The binder covers a mostly helical surface of its target, a cyclic nucleotide-binding domain-containing protein from Flavobacteriales. A helix and loop near the N-terminus lie beside a helical stretch from later in the chain, together presenting hydrophobic, polar and charged side chains.

Target sequence: MSEIFKRYFQNALPGLTEEKFSLILEKSTLIRLQRKEVICRQGDICTSKIFVSKGLLRNYSTSEDGNEHILQFVNEMSWTTDPESFYNNTSSKLTIEALEPSEIFAFNLNDFNQLRDEIPTLSIFIEELLTRKSMEINNRLLVNISSTPEDKYLHFVKNHPDLLSRVPLHMIASYLGMSRETLSRVRRQILKTV

The binder is a nanobody (VHH), with this starting sequence: DVQLVESGGGLVQAGGSLRLSCAASGFTFNIERLYWGRQAPGKGREWVSGISLMGGRTAYAKSVKGRFTISRDNAKNTLYLQMNNLKPEDTALYYCARQNMSPENKWYWGQGTQVTVSS

Structure prediction before any mutation:
């Protein structure tokens, strides 16, 4: 169980000693979530930086009319939080919810900062994660503005190949900004293309 | 294809300096992780220094901190290691390595450039 967590950091942080990994593990909290359980609720302060070792989460915002707008799916070996809430101690704009039974490692801000001070390669790694996330967000915005439903679907399958079997179709449609009916049609049309 | 080609090694007397270069091709240089490592004769690989994608953060092994400076030039797709006040213990094959932030976090190495520091 912690073997996935350990291997991830050993690969991500060149030169990581057993002692420094033990410090990472000590500062983390292992949390097991059932399907639909929430680790951060919109309106509350999101106090955790979260690593997913098993399972699948989503981040979404609920509008005043009750509609859920999905911003992100978070699978194994991925990180999530609401950065504005986590770093600034402000109300979260997002709910973070398990879509299947999940195991996560949570870090509070103080402990996370201490780890970055103790492990300089962690500071580099976190900056690199944030840079990559920014590039992904920009690309997703471009696709949402300028792409056909067919291209949105193909982009999703390319970037998230395992999610089609793990996420309800209506959530994928919401994430792509189209109706469930449109998504179903697009999938059938692409399956017919040689 | 992905290539990492190190250069700038050689023989130098203790207290001297060398500047290593790593020319990279076949991948998007500014979105992959890069570091310098070394392997002394009869020893395992040792991480030496890393630099963030945009160059804003650097990190060094204790044995080289204060003597070595890592830098990158994204326009030239090149990683650098300035090595000052070299010691015989710095004698090693120096290599650059890259990683594309995949879920497996695999690292890929260049062939390396030899640095030999005589007393």
């Amino acid at each position: 169980m912690s073997e996935i967590f350990k291997r991830y950091f050993q690969n991500a942080l060149p030169g990581l000693t057993e002692e420094k990994f033990s410090l990472i593990l000590e500062k983390s909290t292992l949390i097991r979530l059932q399907r639909k359980e929430v680790i951060c609720r919109q309106g509350d302060i999101c106090t955790s930086k979260i690593f997913v070792s098993k399972g699948l989460l989503r981040n979404y915002s609920t509008s005043e009319d009750g509609n859920e707008h999905i911003l992100q799916f978070v699978n194994e070996m991925s990180w999530t939080t609401d950065p504005e809430s986590f770093y600034n101690n402000t109300s979260s704009k997002l709910t973070i919810e398990a879509l299947e039974p999940s195991e996560i490692f949570a870090f509070n801000l103080n402990d996370f900062n201490q780890l970055r001070d103790e492990i300089p390669t962690l500071s580099i790694f976190i900056e690199e994660l944030l840079t990559r996330k920014s590039m992904e967000i920009n690309n997703r915005l471009l696709v949402n503005i300028s792409s056909t439903p067919e291209d949105k679907y193909l982009h999703f399958v390319k970037n998230h190949p395992d999610l089609l079997s793990r996420v309800p179709l209506h959530m994928i449609a919401s994430y792509l900004g189209m109706s469930r009916e449109t998504l179903s049609r697009v999938r059938r049309q692409i399956l017919k293309t040689v | 294809d992905v290539q990492l080609v190190e250069s700038g090694g050689g023989l130098v007397q203790a207290g001297g300096s060398l500047r290593l270069s790593c020319a990279a091709s076949g991948f998007t240089f500014n979105i992959e992780r890069l570091y310098w490592g070394r392997q002394a004769p009869g020893k395992g690989r040792e991480w030496v220094s890393g630099i963030s994608l945009m160059g804003g953060r650097t990190a060094y092994a204790k044995s080289v901190k204060g003597r070595f400076t890592i830098s990158r030039d994204n326009a030239k797709n090149t990683l650098y290691l300035q090595m000052n006040n070299l010691k015989p213990e710095d004698t090693a094959l120096y290599y650059c390595a890259r990683q594309n932030m995949s879920p497996e976090n695999k690292w890929y190495w260049g062939q390396g450039t030899q640095v030999t520091v005589s007393s």

Numbering runs sequentially along each chain and follows no antibody scheme. All structures here are models, and all effects on binding are predicted from them rather than measured. Every substitution is in the binder, and each variant is compared with the reference, the best design up to that point.

## Variant 1: Met54→Phe

Met54→Phe, in CDR2, is predicted to render the binder neither more nor less potent at binding the target. Methionine only grazes target Thr131, and phenylalanine only grazes target Glu127 and Thr131, so the ring seems to add little useful packing. The starting design remains the reference.

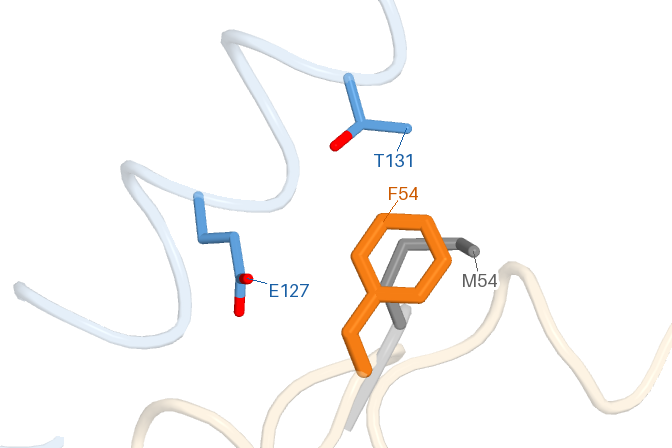
Met54→Phe beside target Glu127 and Thr131, with the old side chain in gray, the new one in orange and target residues in blue. In every panel, a dashed line is a polar contact in that particular model; the text follows the consensus of the predictions, so the two can differ.

## Variant 2: Asn105→Ile

Against the reference, the computed outcome of Asn105→Ile in CDR3 is negative for binding. Asparagine rests against target Asn11 and Ala12, whereas the variant cannot be placed reliably on the target. A branched, nonpolar side chain may fit this partly polar edge poorly. Asn105 stays.

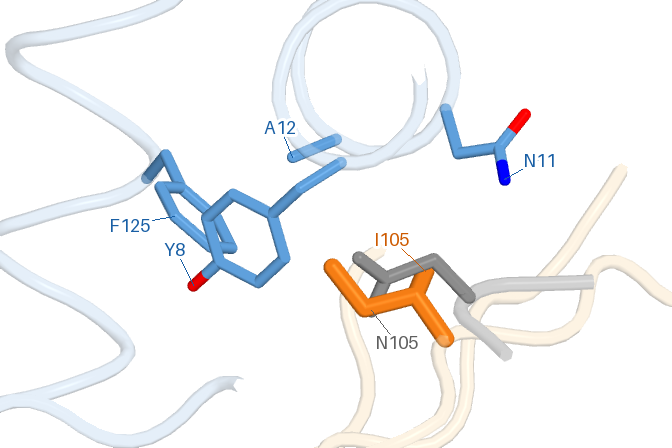
Asn105→Ile with target Tyr8, Asn11, Ala12 and Phe125.

## Variant 3: Ile51→Trp and Leu53→Asp

When Ile51→Trp and Leu53→Asp are applied together in CDR2, contact with the target is expected to weaken. Ile51 lightly touches target Ile124 and Glu128, and Leu53 packs against target Glu128 and Thr131. The variant has no dependable pose. Tryptophan may be too bulky, and aspartate may repel Glu128, but the pair cannot separate these effects. Neither is kept.

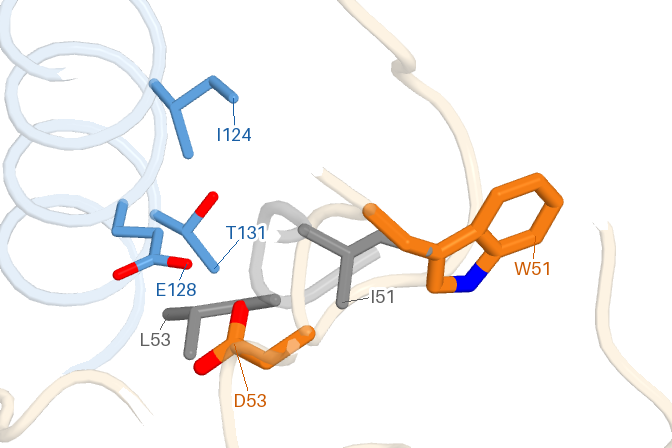
Ile51→Trp and Leu53→Asp with target Ile124, Glu128 and Thr131.

## Variant 4: Leu53→Arg and Arg57→Trp

Leu53→Arg with Arg57→Trp, both in CDR2, is predicted to be unfavorable for binding. In the reference, Leu53 meets target Glu128 and Thr131, while Arg57 lies against target Ser123 and Glu127. Both replacements are larger and might crowd the helix, although the variant's placement is too uncertain to tell. The reference is unchanged.

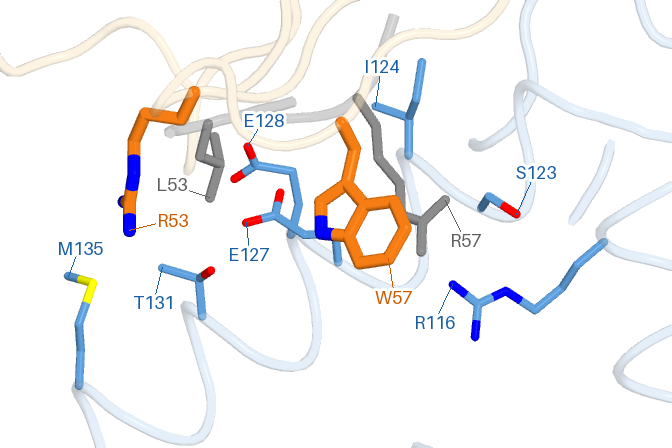
Leu53→Arg and Arg57→Trp with target residues including Arg116, Ser123, Glu127, Glu128 and Thr131.

## Variant 5: Arg57→Lys

The change is Arg57→Lys, and the modelled hold on the target is tighter. Arginine packs against target Ser123 and Glu127 but brings its positive charge near target Arg116. Lysine keeps that packing and adds a hydrogen bond to Ser123, which may explain the gain. Relief of repulsion is a weaker explanation, since lysine is also positive. Lys57 enters the reference.

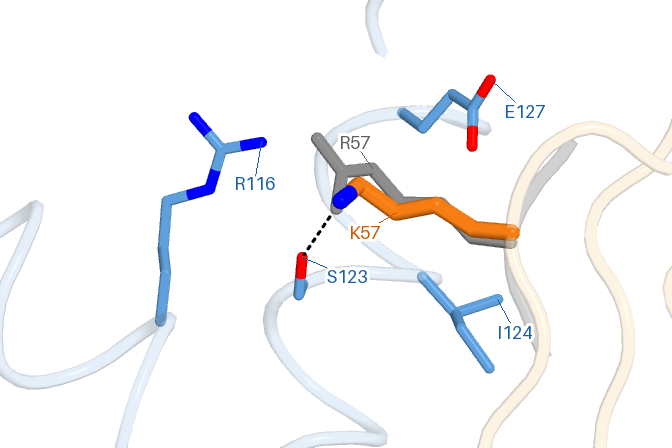
Arg57→Lys with target Arg116, Ser123, Ile124 and Glu127.

## Variant 6: Ser52→Ile

Ser52→Ile, in CDR2, is predicted to make the binder far less potent at binding the target. Serine sits against target Glu127 and hydrogen-bonds to it, while the isoleucine variant finds no convincing pose. A bulky hydrocarbon probably fits badly so close to this carboxylate. Ser52 is retained.

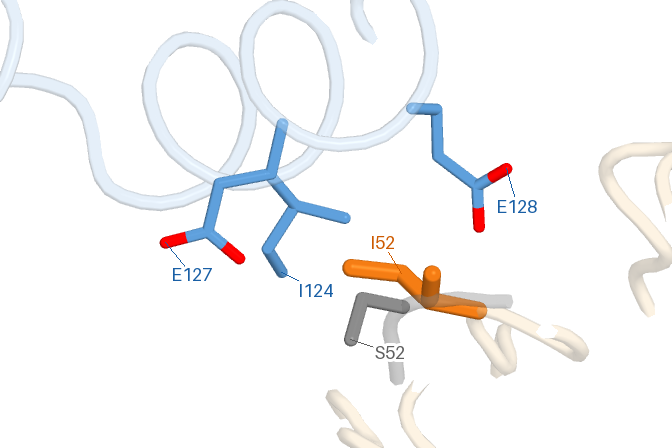
Ser52→Ile with target Ile124, Glu127 and Glu128.

## Variant 7: Tyr35→Val

Computed against the reference, Tyr35→Val in CDR1 is flat for binding. Tyrosine lies against target Pro14, which the shorter valine scarcely reaches. Binder Trp47 gains contact with target Gly15, while binder Ala59 leaves target Ile124 and binder Gln99 loses its hydrogen bond to the backbone of target Asn11. These shifts may roughly cancel, and Tyr35 stays.

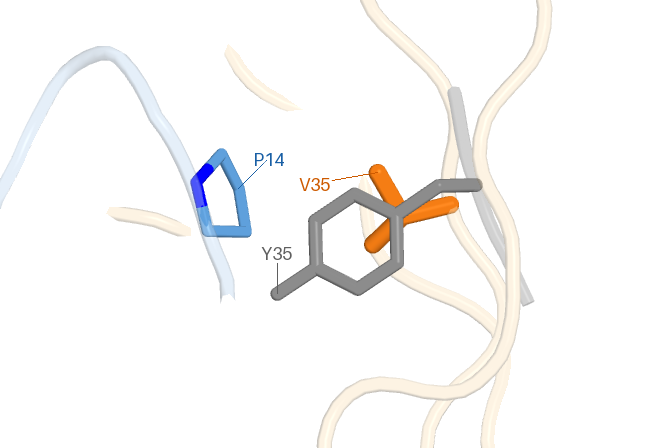
Tyr35→Val beside target Pro14.

## Variant 8: Arg33→Lys and Gly50→Ala

With Arg33→Lys in CDR1 and Gly50→Ala in CDR2, contact with the target is expected to weaken greatly. Arg33 links both parts of the target site: it hydrogen-bonds to the Ala12 backbone, packs against Phe125 and Glu128, and forms a salt bridge with Glu128. Gly50 just brushes target Ile124.

No reliable pose emerges for the variant. Lysine may fail to reproduce arginine's reach and multiple bonds, or the added methyl at position 50 may lack room. Neither substitution is carried forward.

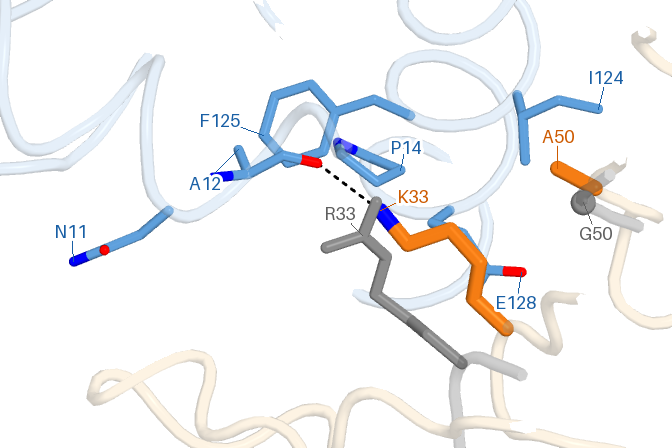
Arg33→Lys and Gly50→Ala with target residues including Ala12, Ile124, Phe125 and Glu128.

## Variant 9: Glu104→Pro

Glu104→Pro, in CDR3, is predicted to be strongly favorable for binding. Glutamate makes no consistent contact in the reference, whereas proline nestles against target Tyr8, Asn11, Ala12 and Phe125. This largely nonpolar patch plausibly prefers a hydrocarbon to a charge.

Nearby, binder Ser102 gains a hydrogen bond to target Arg132 and binder Pro103 meets target Met77, although binder Ser52 loses its hydrogen bond to target Glu127. The reference now carries Lys57 and Pro104.

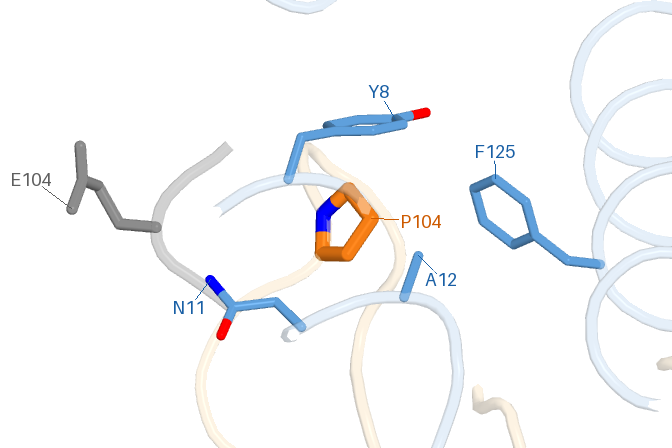
Glu104→Pro with target Tyr8, Asn11, Ala12 and Phe125, the old binder laid onto the new pose.

## Variant 10: Glu32→Ile

Changing Glu32→Ile in CDR1 leaves the predicted hold neither tighter nor looser. Glutamate has no lasting contact, and isoleucine only skims target Glu128 and Arg132. Other contacts rearrange without evident net benefit: binder Arg33, for example, loses its hydrogen bond to target Ala12 but gains one from its own backbone to target Glu128. Glu32 stays.

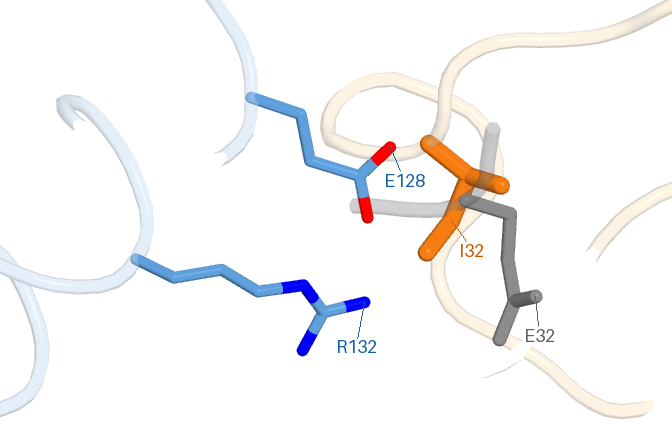
Glu32→Ile with target Glu128 and Arg132, the old binder laid onto the new pose.

## Variant 11: Met54→Ser

Met54→Ser renders the binder less potent in predicted binding. Methionine brushes target Thr131 and Met135. Serine instead hydrogen-bonds to target Glu127, and binder Ser52 regains its own bond to that residue. New hydrogen bonds need not help, because polar groups must give up water to form them, and here they may not repay the lost nonpolar contact. Met54 is retained.

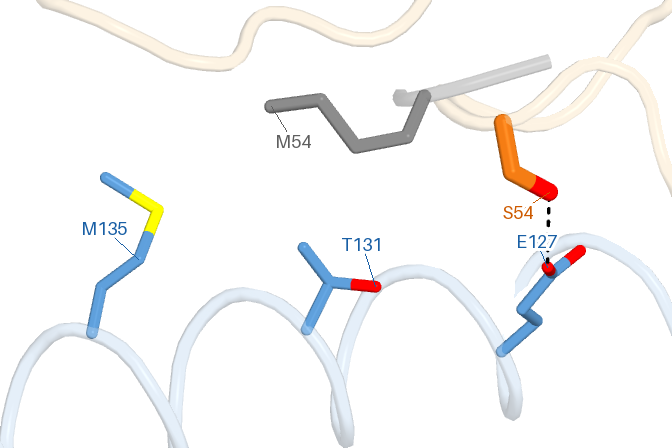
Met54→Ser with target Glu127, Thr131 and Met135.

## Variant 12: Ile51→Val and Pro104→Ile

Relative to the reference, the computed outcome of Ile51→Val with Pro104→Ile is positive for binding. Valine, like the isoleucine before it, hardly touches target Ile124 and Glu128. Ile104 keeps only target Phe125 among proline's packing partners. Binder Gln99 gains a hydrogen bond to target Asn11 and binder Met101 packs against target Arg132, while binder Pro103 leaves target Met77.

CDR3 may be better seated, but the gain cannot be assigned to either substitution alone. Both join Lys57 in the reference.

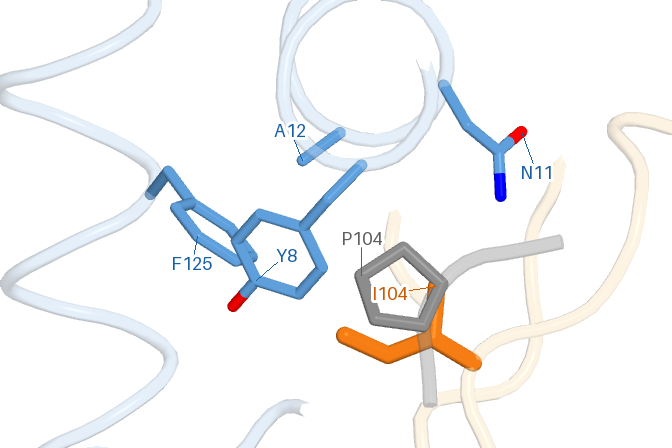
Pro104→Ile with target Tyr8, Asn11, Ala12 and Phe125.

## Variant 13: Val51→Trp

When Val51→Trp is applied, contact with the target is expected to weaken sharply. Valine only grazes target Ile124 and Glu128, yet the tryptophan variant cannot be positioned with confidence. Lost contact hardly explains so large an effect, so the big ring may instead disturb the binder's own packing beneath CDR2. Val51 stays.

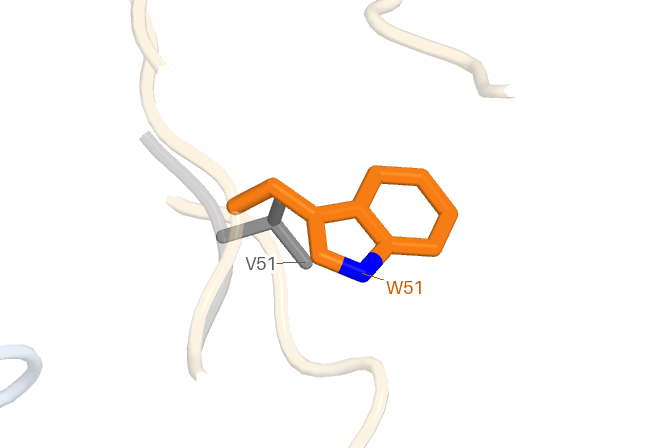
Val51→Trp, with no target residue close enough to be drawn.

## Variant 14: Met54→Ser

Met54→Ser, now on the reference with Val51 and Ile104, is predicted to be unfavorable for binding. Methionine here packs against target Thr131, and serine trades that contact for a hydrogen bond to target Glu127. Added contact between binder Ile31 and target Met135 apparently does not compensate, and Met54 is kept.

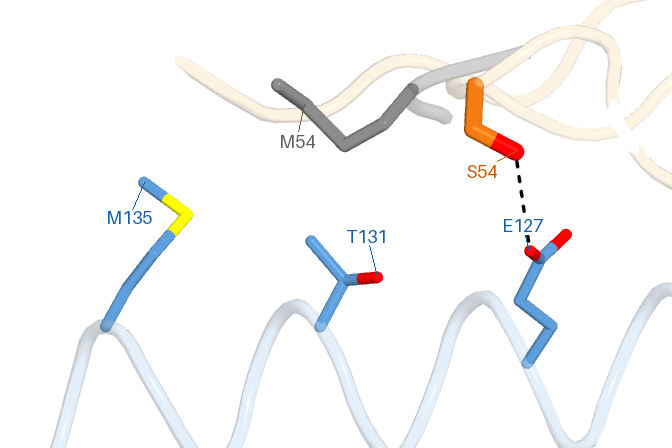
Met54→Ser beside target Glu127, Thr131 and Met135.

## Variant 15: Glu32→Ile

The change is Glu32→Ile on the current reference, and the modelled hold is looser. Neither residue contacts the target steadily, so the effect is probably indirect. Binder Gln99 and Asn105 lose hydrogen bonds to target Asn11, and binder Met101 leaves target Arg132, although the backbone of binder Lys57 gains a bond to target Glu127. A substitution that is neutral in one background can thus be costly in another. Glu32 stays.

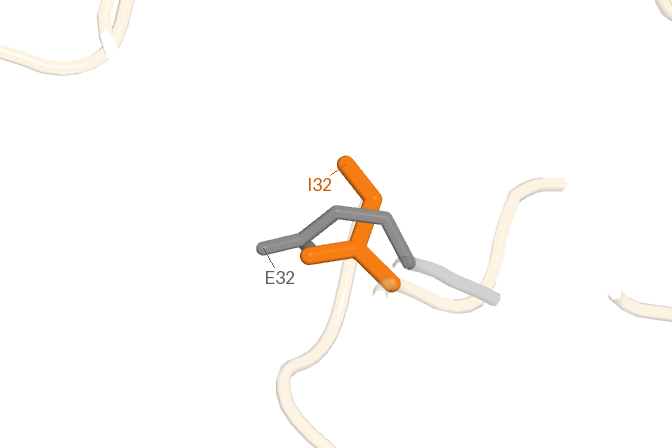
Glu32→Ile, with no target residue near enough to be shown.

## Variant 16: Val51→Ile and Met54→Ser

Together, Val51→Ile and Met54→Ser are predicted to render the binder less potent at binding the target. Position 51 keeps its marginal contact with target Ile124 and Glu128. Ser54 again swaps packing against target Thr131 for a hydrogen bond to target Glu127, and binder Met101 loses target Arg132. Ser54 is unfavorable alone and could account for the result. Neither substitution is kept.

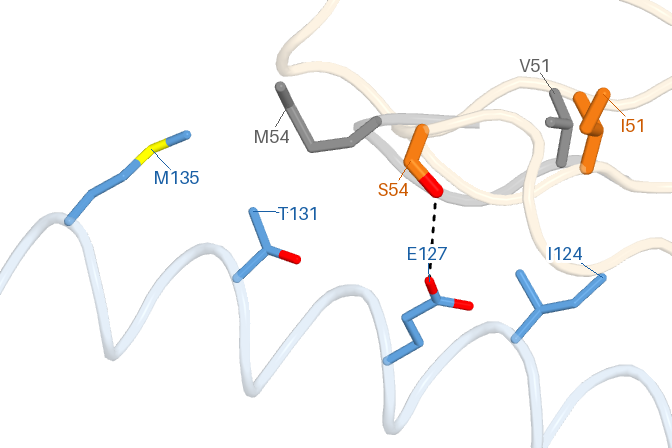
Val51→Ile and Met54→Ser with target Ile124, Glu127, Thr131 and Met135.

## Variant 17: Ser52→Asp

Compared with the reference, Ser52→Asp is computed to be flat for binding. Serine rests against target Glu127, and aspartate puts a like charge next to it. The contacts do not explain why this is tolerated, but the contrast with isoleucine suggests that small size and polarity matter more here than charge. The reference keeps Ser52.

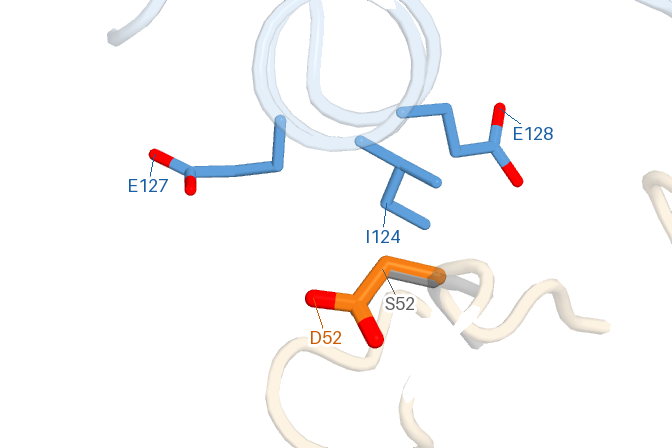
Ser52→Asp with target Ile124, Glu127 and Glu128.

## The resulting design

The best design overall is variant 12, which differs from the start by Ile51→Val, Arg57→Lys and Glu104→Ile. It is predicted to bind far better than the starting design, and its interface is modelled with confidence.

Final sequence: DVQLVESGGGLVQAGGSLRLSCAASGFTFNIERLYWGRQAPGKGREWVSGVSLMGGKTAYAKSVKGRFTISRDNAKNTLYLQMNNLKPEDTALYYCARQNMSPINKWYWGQGTQVTVSS

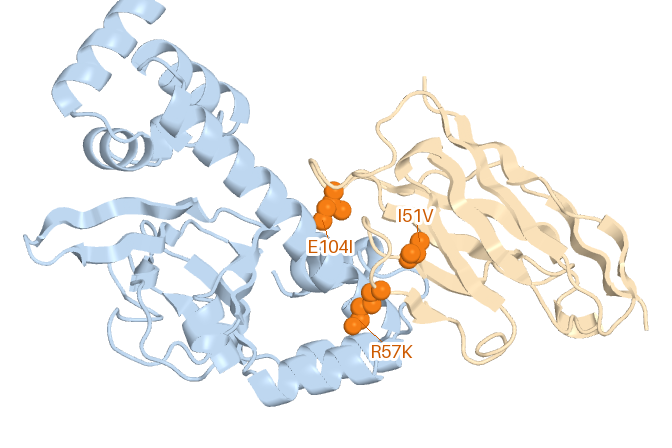
The whole final complex, with the target in pale blue, the binder in pale orange and the side chains that differ from the start as orange spheres.

In this model, binder Gln99, Asn105 and Trp107 hydrogen-bond to target Asn11, while binder Tyr35, Trp47 and Trp107 surround target Pro14. Binder Leu53, Ala59 and Met101 pack along the target's later helical stretch, and binder Arg33 spans the site from target Ala12 to Glu128. Most of these positions are not varied singly, so their importance is inferred from contacts.

The predictions favor a binder with a nonpolar residue at 104 against target Phe125, lysine at 57 to bond with target Ser123, and asparagine over isoleucine at 105. They also favor a small polar residue at 52, a sizeable hydrophobic one at 54 near target Thr131, and valine or isoleucine at 51. They argue against tryptophan at 51, isoleucine at 52, serine at 54 and, in the final background, isoleucine at 32. On the weaker evidence of paired substitutions, they favor keeping Arg33, Gly50 and Leu53.